The target is a hemerythrin-like domain-containing protein from Pseudomonadota.

Target sequence: MAMNKSHAPAAQKGVLGMLIDDHREAQRLFKEFKSAKDPARQEEIVRHACTALTAHTKIEEEHFYPFLRDADADAFGSLLDEATVEHASAKDLIAQLEAMKPADDLYEAHFTVLGEYTNHHIKEEEDELFPKVIDKAIDLRGLEKPMEDTRREAMSAKASA

Starting binder sequence: QSSSSAERYEKLFRVVMRWFVQLLRALQAIERAAAESAASRRSASFSERRRRRRAKRRLERRLELFLRIFSKLEEMMARSQ

A model of the two together, with the target as the first chain:
Amino acid sequence: MAMNKSHAPAAQKGVLGMLIDDHREAQRLFKEFKSAKDPARQEEIVRHACTALTAHTKIEEEHFYPFLRDADADAFGSLLDEATVEHASAKDLIAQLEAMKPADDLYEAHFTVLGEYTNHHIKEEEDELFPKVIDKAIDLRGLEKPMEDTRREAMSAKASA
Amino acid sequence: QSSSSAERYEKLFRVVMRWFVQLLRALQAIERAAAESAASRRSASFSERRRRRRAKRRLERRLELFLRIFSKLEEMMARSQ
């Protein structure tokens, strides 16, 4: 159910819904950036996206991916390995953007590349990973609270910085 | 820092090149699987065929990503001239 999170079974709905909500927020920010003309607004969008994506990758790497690997390494291992490599590239782009200003050459180019890469990662998860989690009937309900807590902490720490 | 624009371009290109390396690795995995199947002289199992189809789809997606990124960068560089 790549685009129909409301139809996910109860055992997966909370976690997958949280992750899909993060995906849609990131996509909204990338779209908003394309129409933003004001450098201050552009920087706010970029900072928000970098913070949100950092928190998103953190909850996946600390909770979601390890849980799936422990549940069925044969079924998920290859997908999770690729996702982890994709996260490393996204983190690199985020770090570069966090050290830049809107006036710097290639600011827009960096964010555009991050956006394309993030959309690719989102598509891989929603088309391949999430359907497999549902197909394998992996019960994710125990992850809801830990993931919410980690996400909140990561969003708060980045906003203070 | 005598060429900060060139340094930023290099850093951005480095990330894009990681994706190209991953594309090459995906292609090598497909070629390796095909060579193994040919060497065994037997029909590929259901699992082997499924793994090859997944690898092919991943290669296609990574190629599409690389081409989209390259096209967008070309558009942006053309506008900056």

Every structure and effect on binding described here is a computed estimate, plausible perhaps, but never measured.

The binder's R58, on its second helix, lies against the target's L79 and forms salt bridges with E82 and E124. What does the replacement R58N do?

Prediction: It ranks lower than the starting design, which remains the incumbent. The binder no longer has a reliable placement. Asparagine is short and neutral, so it probably cannot stand in for a long, positive side chain among glutamates.

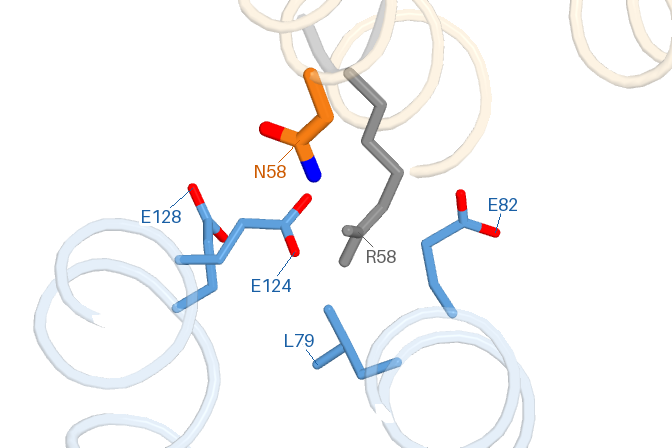
R58N beside the target's L79, E82, E124 and E128, with the old side chain gray, the new one orange and target residues blue. Each close-up shows one of several predicted models, with close polar atoms joined by dashes; the text counts only contacts that most of the models share.

One turn earlier, the binder's R54 sits near a like charge, the target's K132. How does R54N fare?

Prediction: The ranking is essentially unchanged, and the incumbent stays. N54 makes no lasting contact, while the binder's K11 settles against the target's Q96. Any repulsion from K132 apparently costs little.

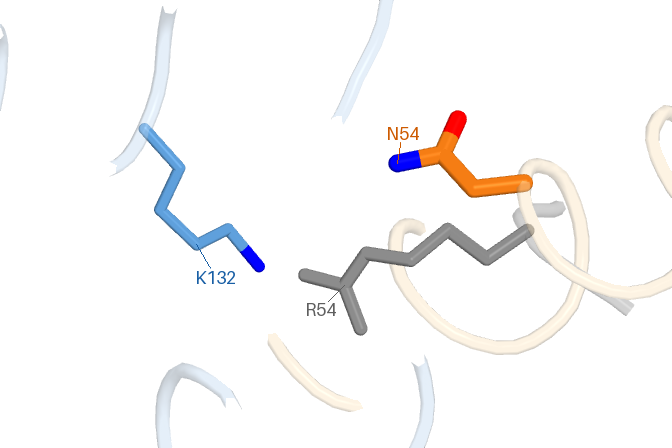
R54N with the target's K132.

The binder's L65, also on the second helix, rests against the target's E116, Y117 and H120. What follows from L65M?

Prediction: This replacement is predicted to improve binding and becomes part of the incumbent. M65 lies against the target's Y117 and H120, and the binder's R62 now packs against the target's E82. Unbranched, flexible methionine may fit those rings better than leucine does.

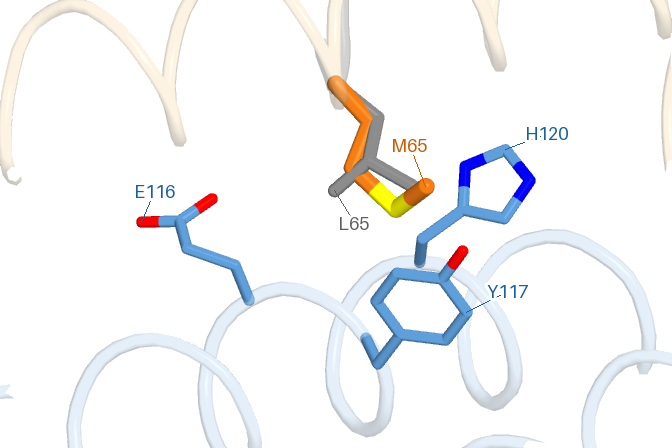
L65M with the target's E116, Y117 and H120.

The binder's R61 forms salt bridges with the target's E124 and E128. What happens with R61E?

Prediction: The design ranks far lower, with no dependable binding position. Reversing the charge puts a carboxylate beside acidic partners, presumably turning attraction into repulsion.

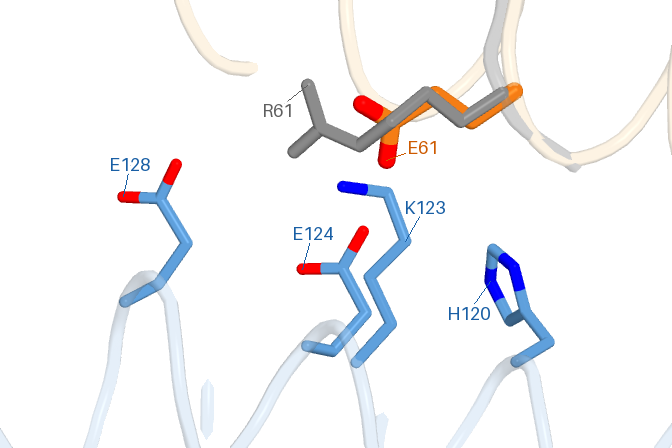
R61E with the target's H120, K123, E124 and E128.

Farther along the second helix, the binder's L73 leans on the target's V113. What is the effect of L73H?

Prediction: It is computed to be strongly unfavorable, and the arrangement of the complex becomes uncertain. A polar ring is probably a poor partner for valine's hydrocarbon surface.

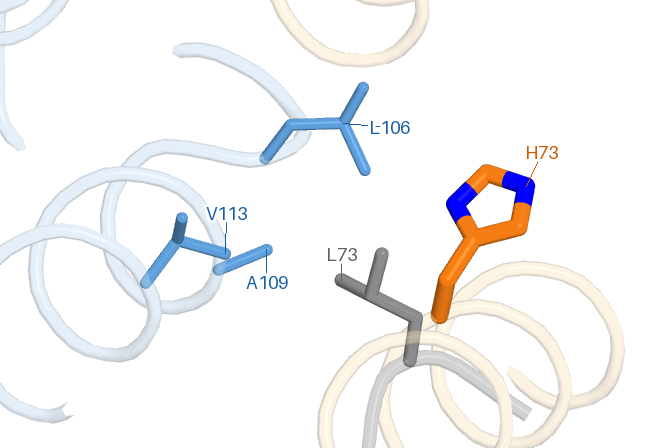
L73H with the target's L106, A109 and V113.

In the incumbent, the binder's R58 touches the target's L79 and pairs with E82. How does R58M compare?

Prediction: Binding is predicted to be greatly impaired, and no trustworthy pose emerges. Methionine offers much of arginine's length without its charge, which suggests that nonpolar contact with L79 is not enough.

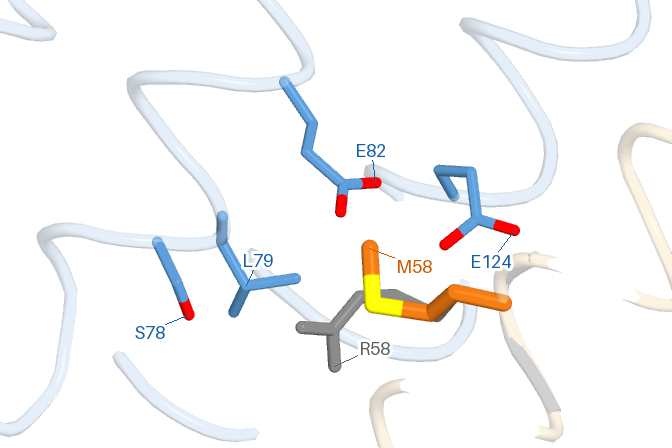
R58M with the target's S78, L79, E82 and E124.

What if the same binder arginine, with its contacts to the target's L79 and E82, undergoes the replacement R58V?

Prediction: This trial ranks far below the incumbent, again without a settled pose. Valine is short and poorly suited to helices, but the likeliest explanation is what it shares with asparagine and methionine: none can form the salt bridge.

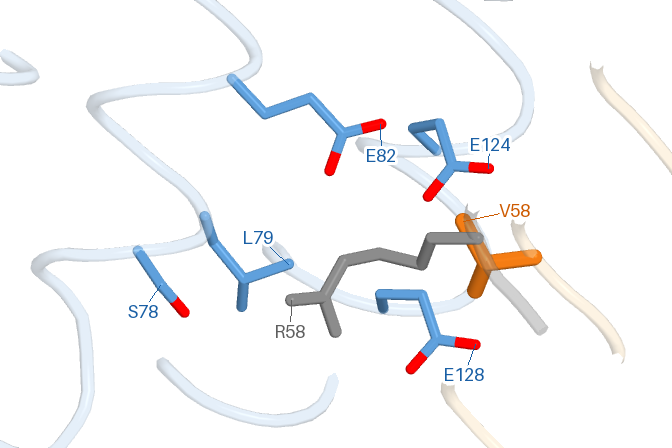
R58V with the target's S78, L79, E82, E124 and E128.

The binder's R68, on the second helix, makes a salt bridge to the target's E116. Where does R68Y rank?

Prediction: Far lower, and the binder cannot be placed with confidence. Tyrosine can donate a hydrogen bond, but its neutral, rigid ring probably cannot replace a flexible positive charge.

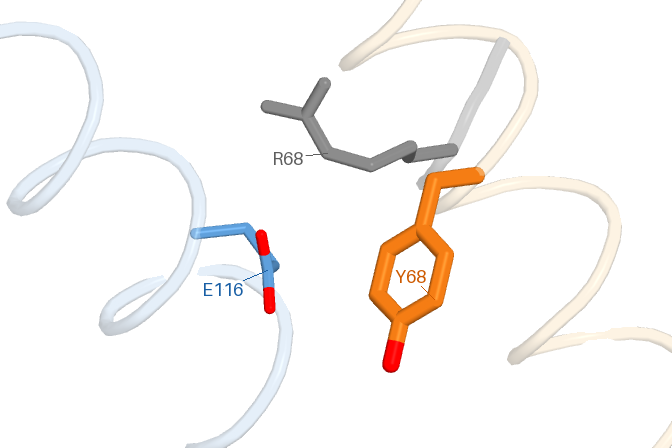
R68Y with the target's E116.

On the first helix, the binder's L12 nestles against the target's A109, H110 and V113. What comes of L12Y?

Prediction: The replacement is computed to be unfavorable. Y12 keeps those neighbors, reaches the target's L106 and hydrogen-bonds to the backbone of A109. Elsewhere, however, the binder's R18 and R54 lose salt bridges to the target's D92 and E128, respectively, and R54 approaches the target's K132. The binder's L73 also leaves the target's V113. The larger ring may gain its local contacts by unseating the rest of the interface.

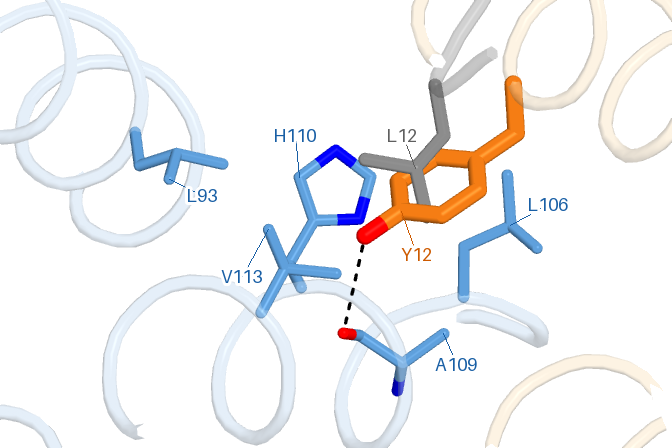
L12Y with the target's L93, L106, A109, H110 and V113.

Return to the binder's R61 and its salt bridges with the target's E124 and E128. What does R61N do?

Prediction: It ranks lower, though the drop is smaller than with glutamate. N61 only grazes the target's H120 and E124. Together, these replacements suggest that losing the positive charge is costly and reversing it costs more.

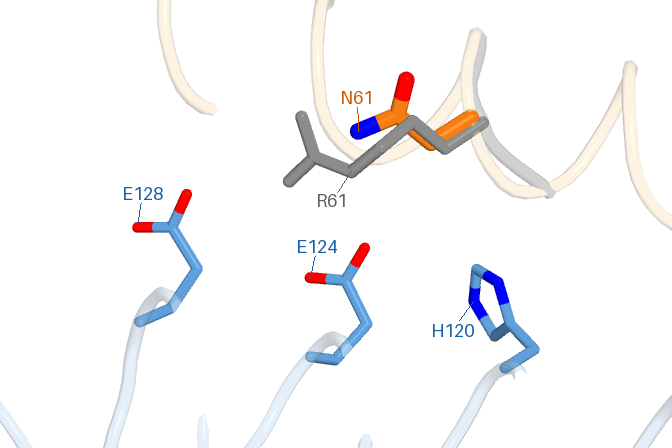
R61N with the target's H120, E124 and E128.

The binder's L73 still rests on the target's V113. How does the design respond to L73V?

Prediction: The replacement is predicted to impair binding. V73 scarcely reaches V113. The binder's R58 trades contact with the target's L79 for a salt bridge to E124, while the binder's R8 and V15 gain contacts with the target's D105 backbone and L93, respectively. Valine remains nonpolar, which may explain why it fares better than histidine, but it seems too short.

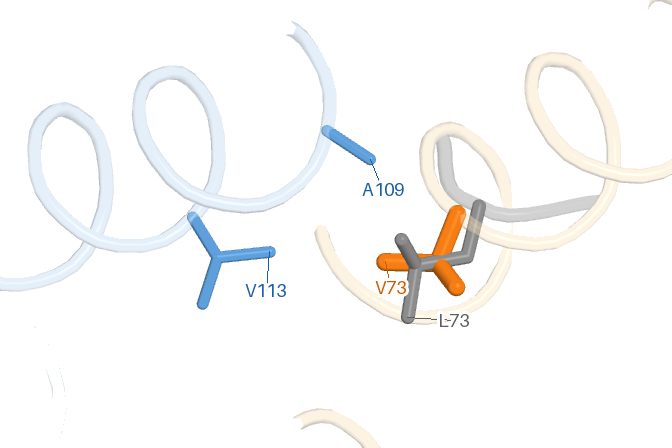
L73V with the target's A109 and V113.

The binder's W19, on the first helix, lies against the target's S89, L93 and Y117 and hydrogen-bonds to S89. What is the result of W19H?

Prediction: It ranks far higher and joins L65M in the new incumbent. H19 keeps those neighbors, adds the target's D92, and hydrogen-bonds to D92 and Y117 instead of S89. The binder's V16 now meets the target's V113, and the binder's A26 and L27 meet the target's V85 and E82, respectively. Histidine's ring nitrogens seem to suit this partly polar site, and its smaller size may let the whole helix lie closer.

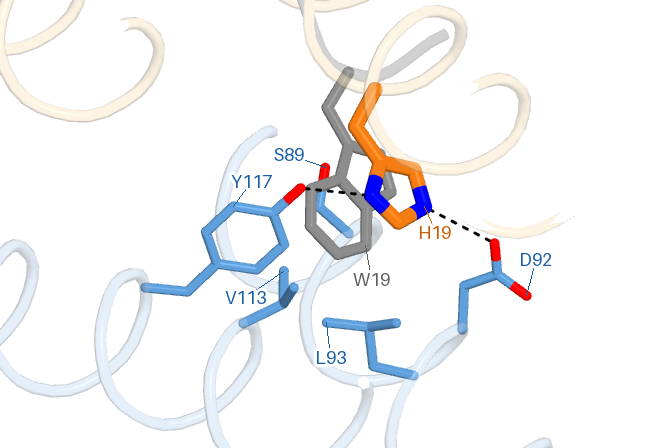
W19H with the target's S89, D92, L93, V113 and Y117.

On the second helix, the binder's I69 contacts the target's V113, E116 and Y117. What does I69V change?

Prediction: The design ranks about level with the incumbent, which is retained. V69 keeps V113 and E116 but loses Y117, and the binder's R41 comes to rest against the target's D74. Isoleucine's extra carbon appears dispensable.

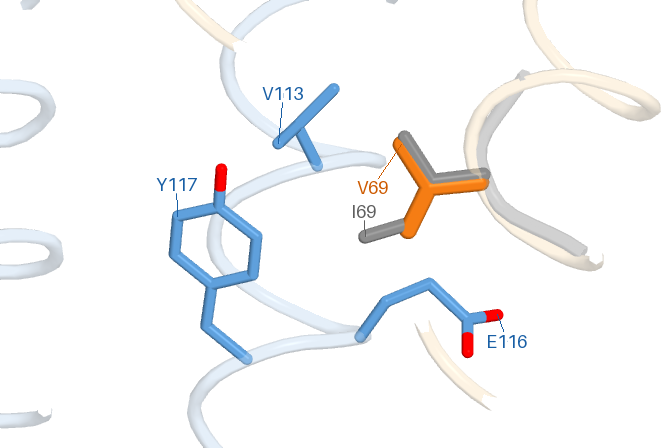
I69V with the target's V113, E116 and Y117.

In this incumbent, too, the binder's L73 touches the target's V113. What about L73E?

Prediction: The design falls far lower in the ranking. The binder shifts, leaving E73 without a stable partner. The binder's R8 and Y9 lose the target's L106, and R8 also loses its salt bridge to D105. The binder's K11 takes over these partners, while its L12 meets the target's T112. Burying a charge against valine is costly, which may drive the rearrangement.

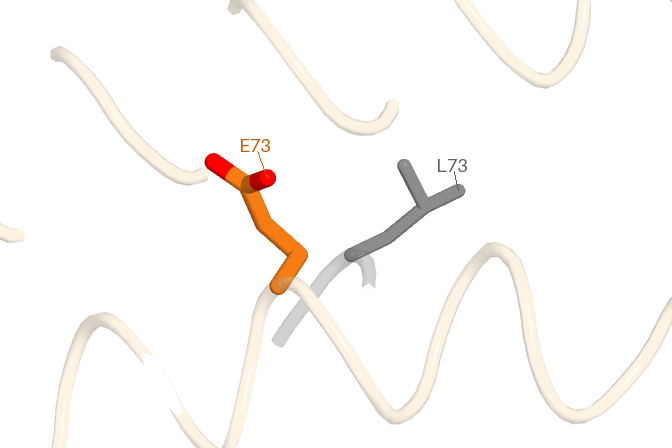
L73E, with the old binder laid onto the new pose and no target residue close enough to be drawn.

The binder's R54 now only brushes the target's E128. What is the effect of R54A?

Prediction: It is computed to be roughly neutral, so the incumbent stands. A54 has no persistent contact with the target. As with asparagine, the result suggests that this position contributes little.

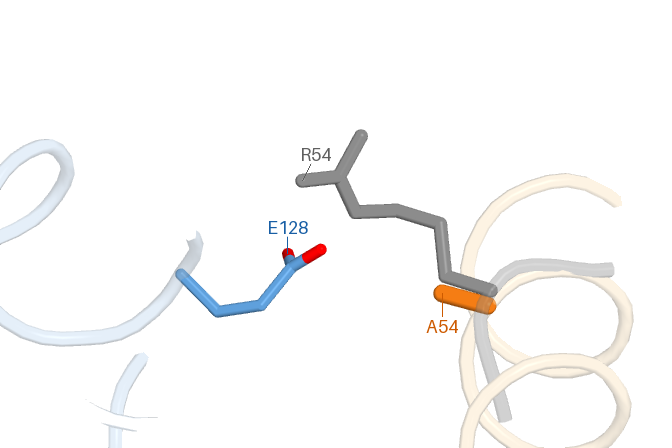
R54A with the target's E128.

The best design overall carries W19H and L65M and ranks far higher than the starting binder, with a confidently predicted interface.

Final binder sequence: QSSSSAERYEKLFRVVMRHFVQLLRALQAIERAAAESAASRRSASFSERRRRRRAKRRLERRLEMFLRIFSKLEEMMARSQ

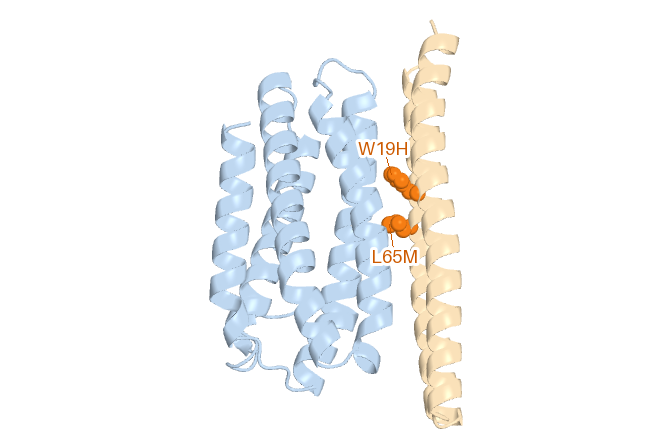
The final complex, with the target pale blue, the binder pale orange and the side chains that differ from the start as orange spheres.

What, then, does this target want from a binder? The predictions favor long, positive side chains facing its acidic residues: binder R58 toward target E82, binder R61 toward target E124 and E128, and binder R68 toward target E116. The binder's R8, R18, R41, R62 and K72 also form modelled salt bridges, though no trial tests them.

Around the target's A109 and V113, the predictions favor nonpolar side chains of fitting size, with leucine at binder positions 12 and 73 and either isoleucine or valine at 69. Beside the target's Y117, they favor flexible methionine at binder position 65 and compact, hydrogen-bonding histidine at 19. Binder position 54 appears tolerant. They weigh against removing the positive charge at 58, 61 or 68, enlarging 12 to tyrosine, and making 73 shorter, polar or charged.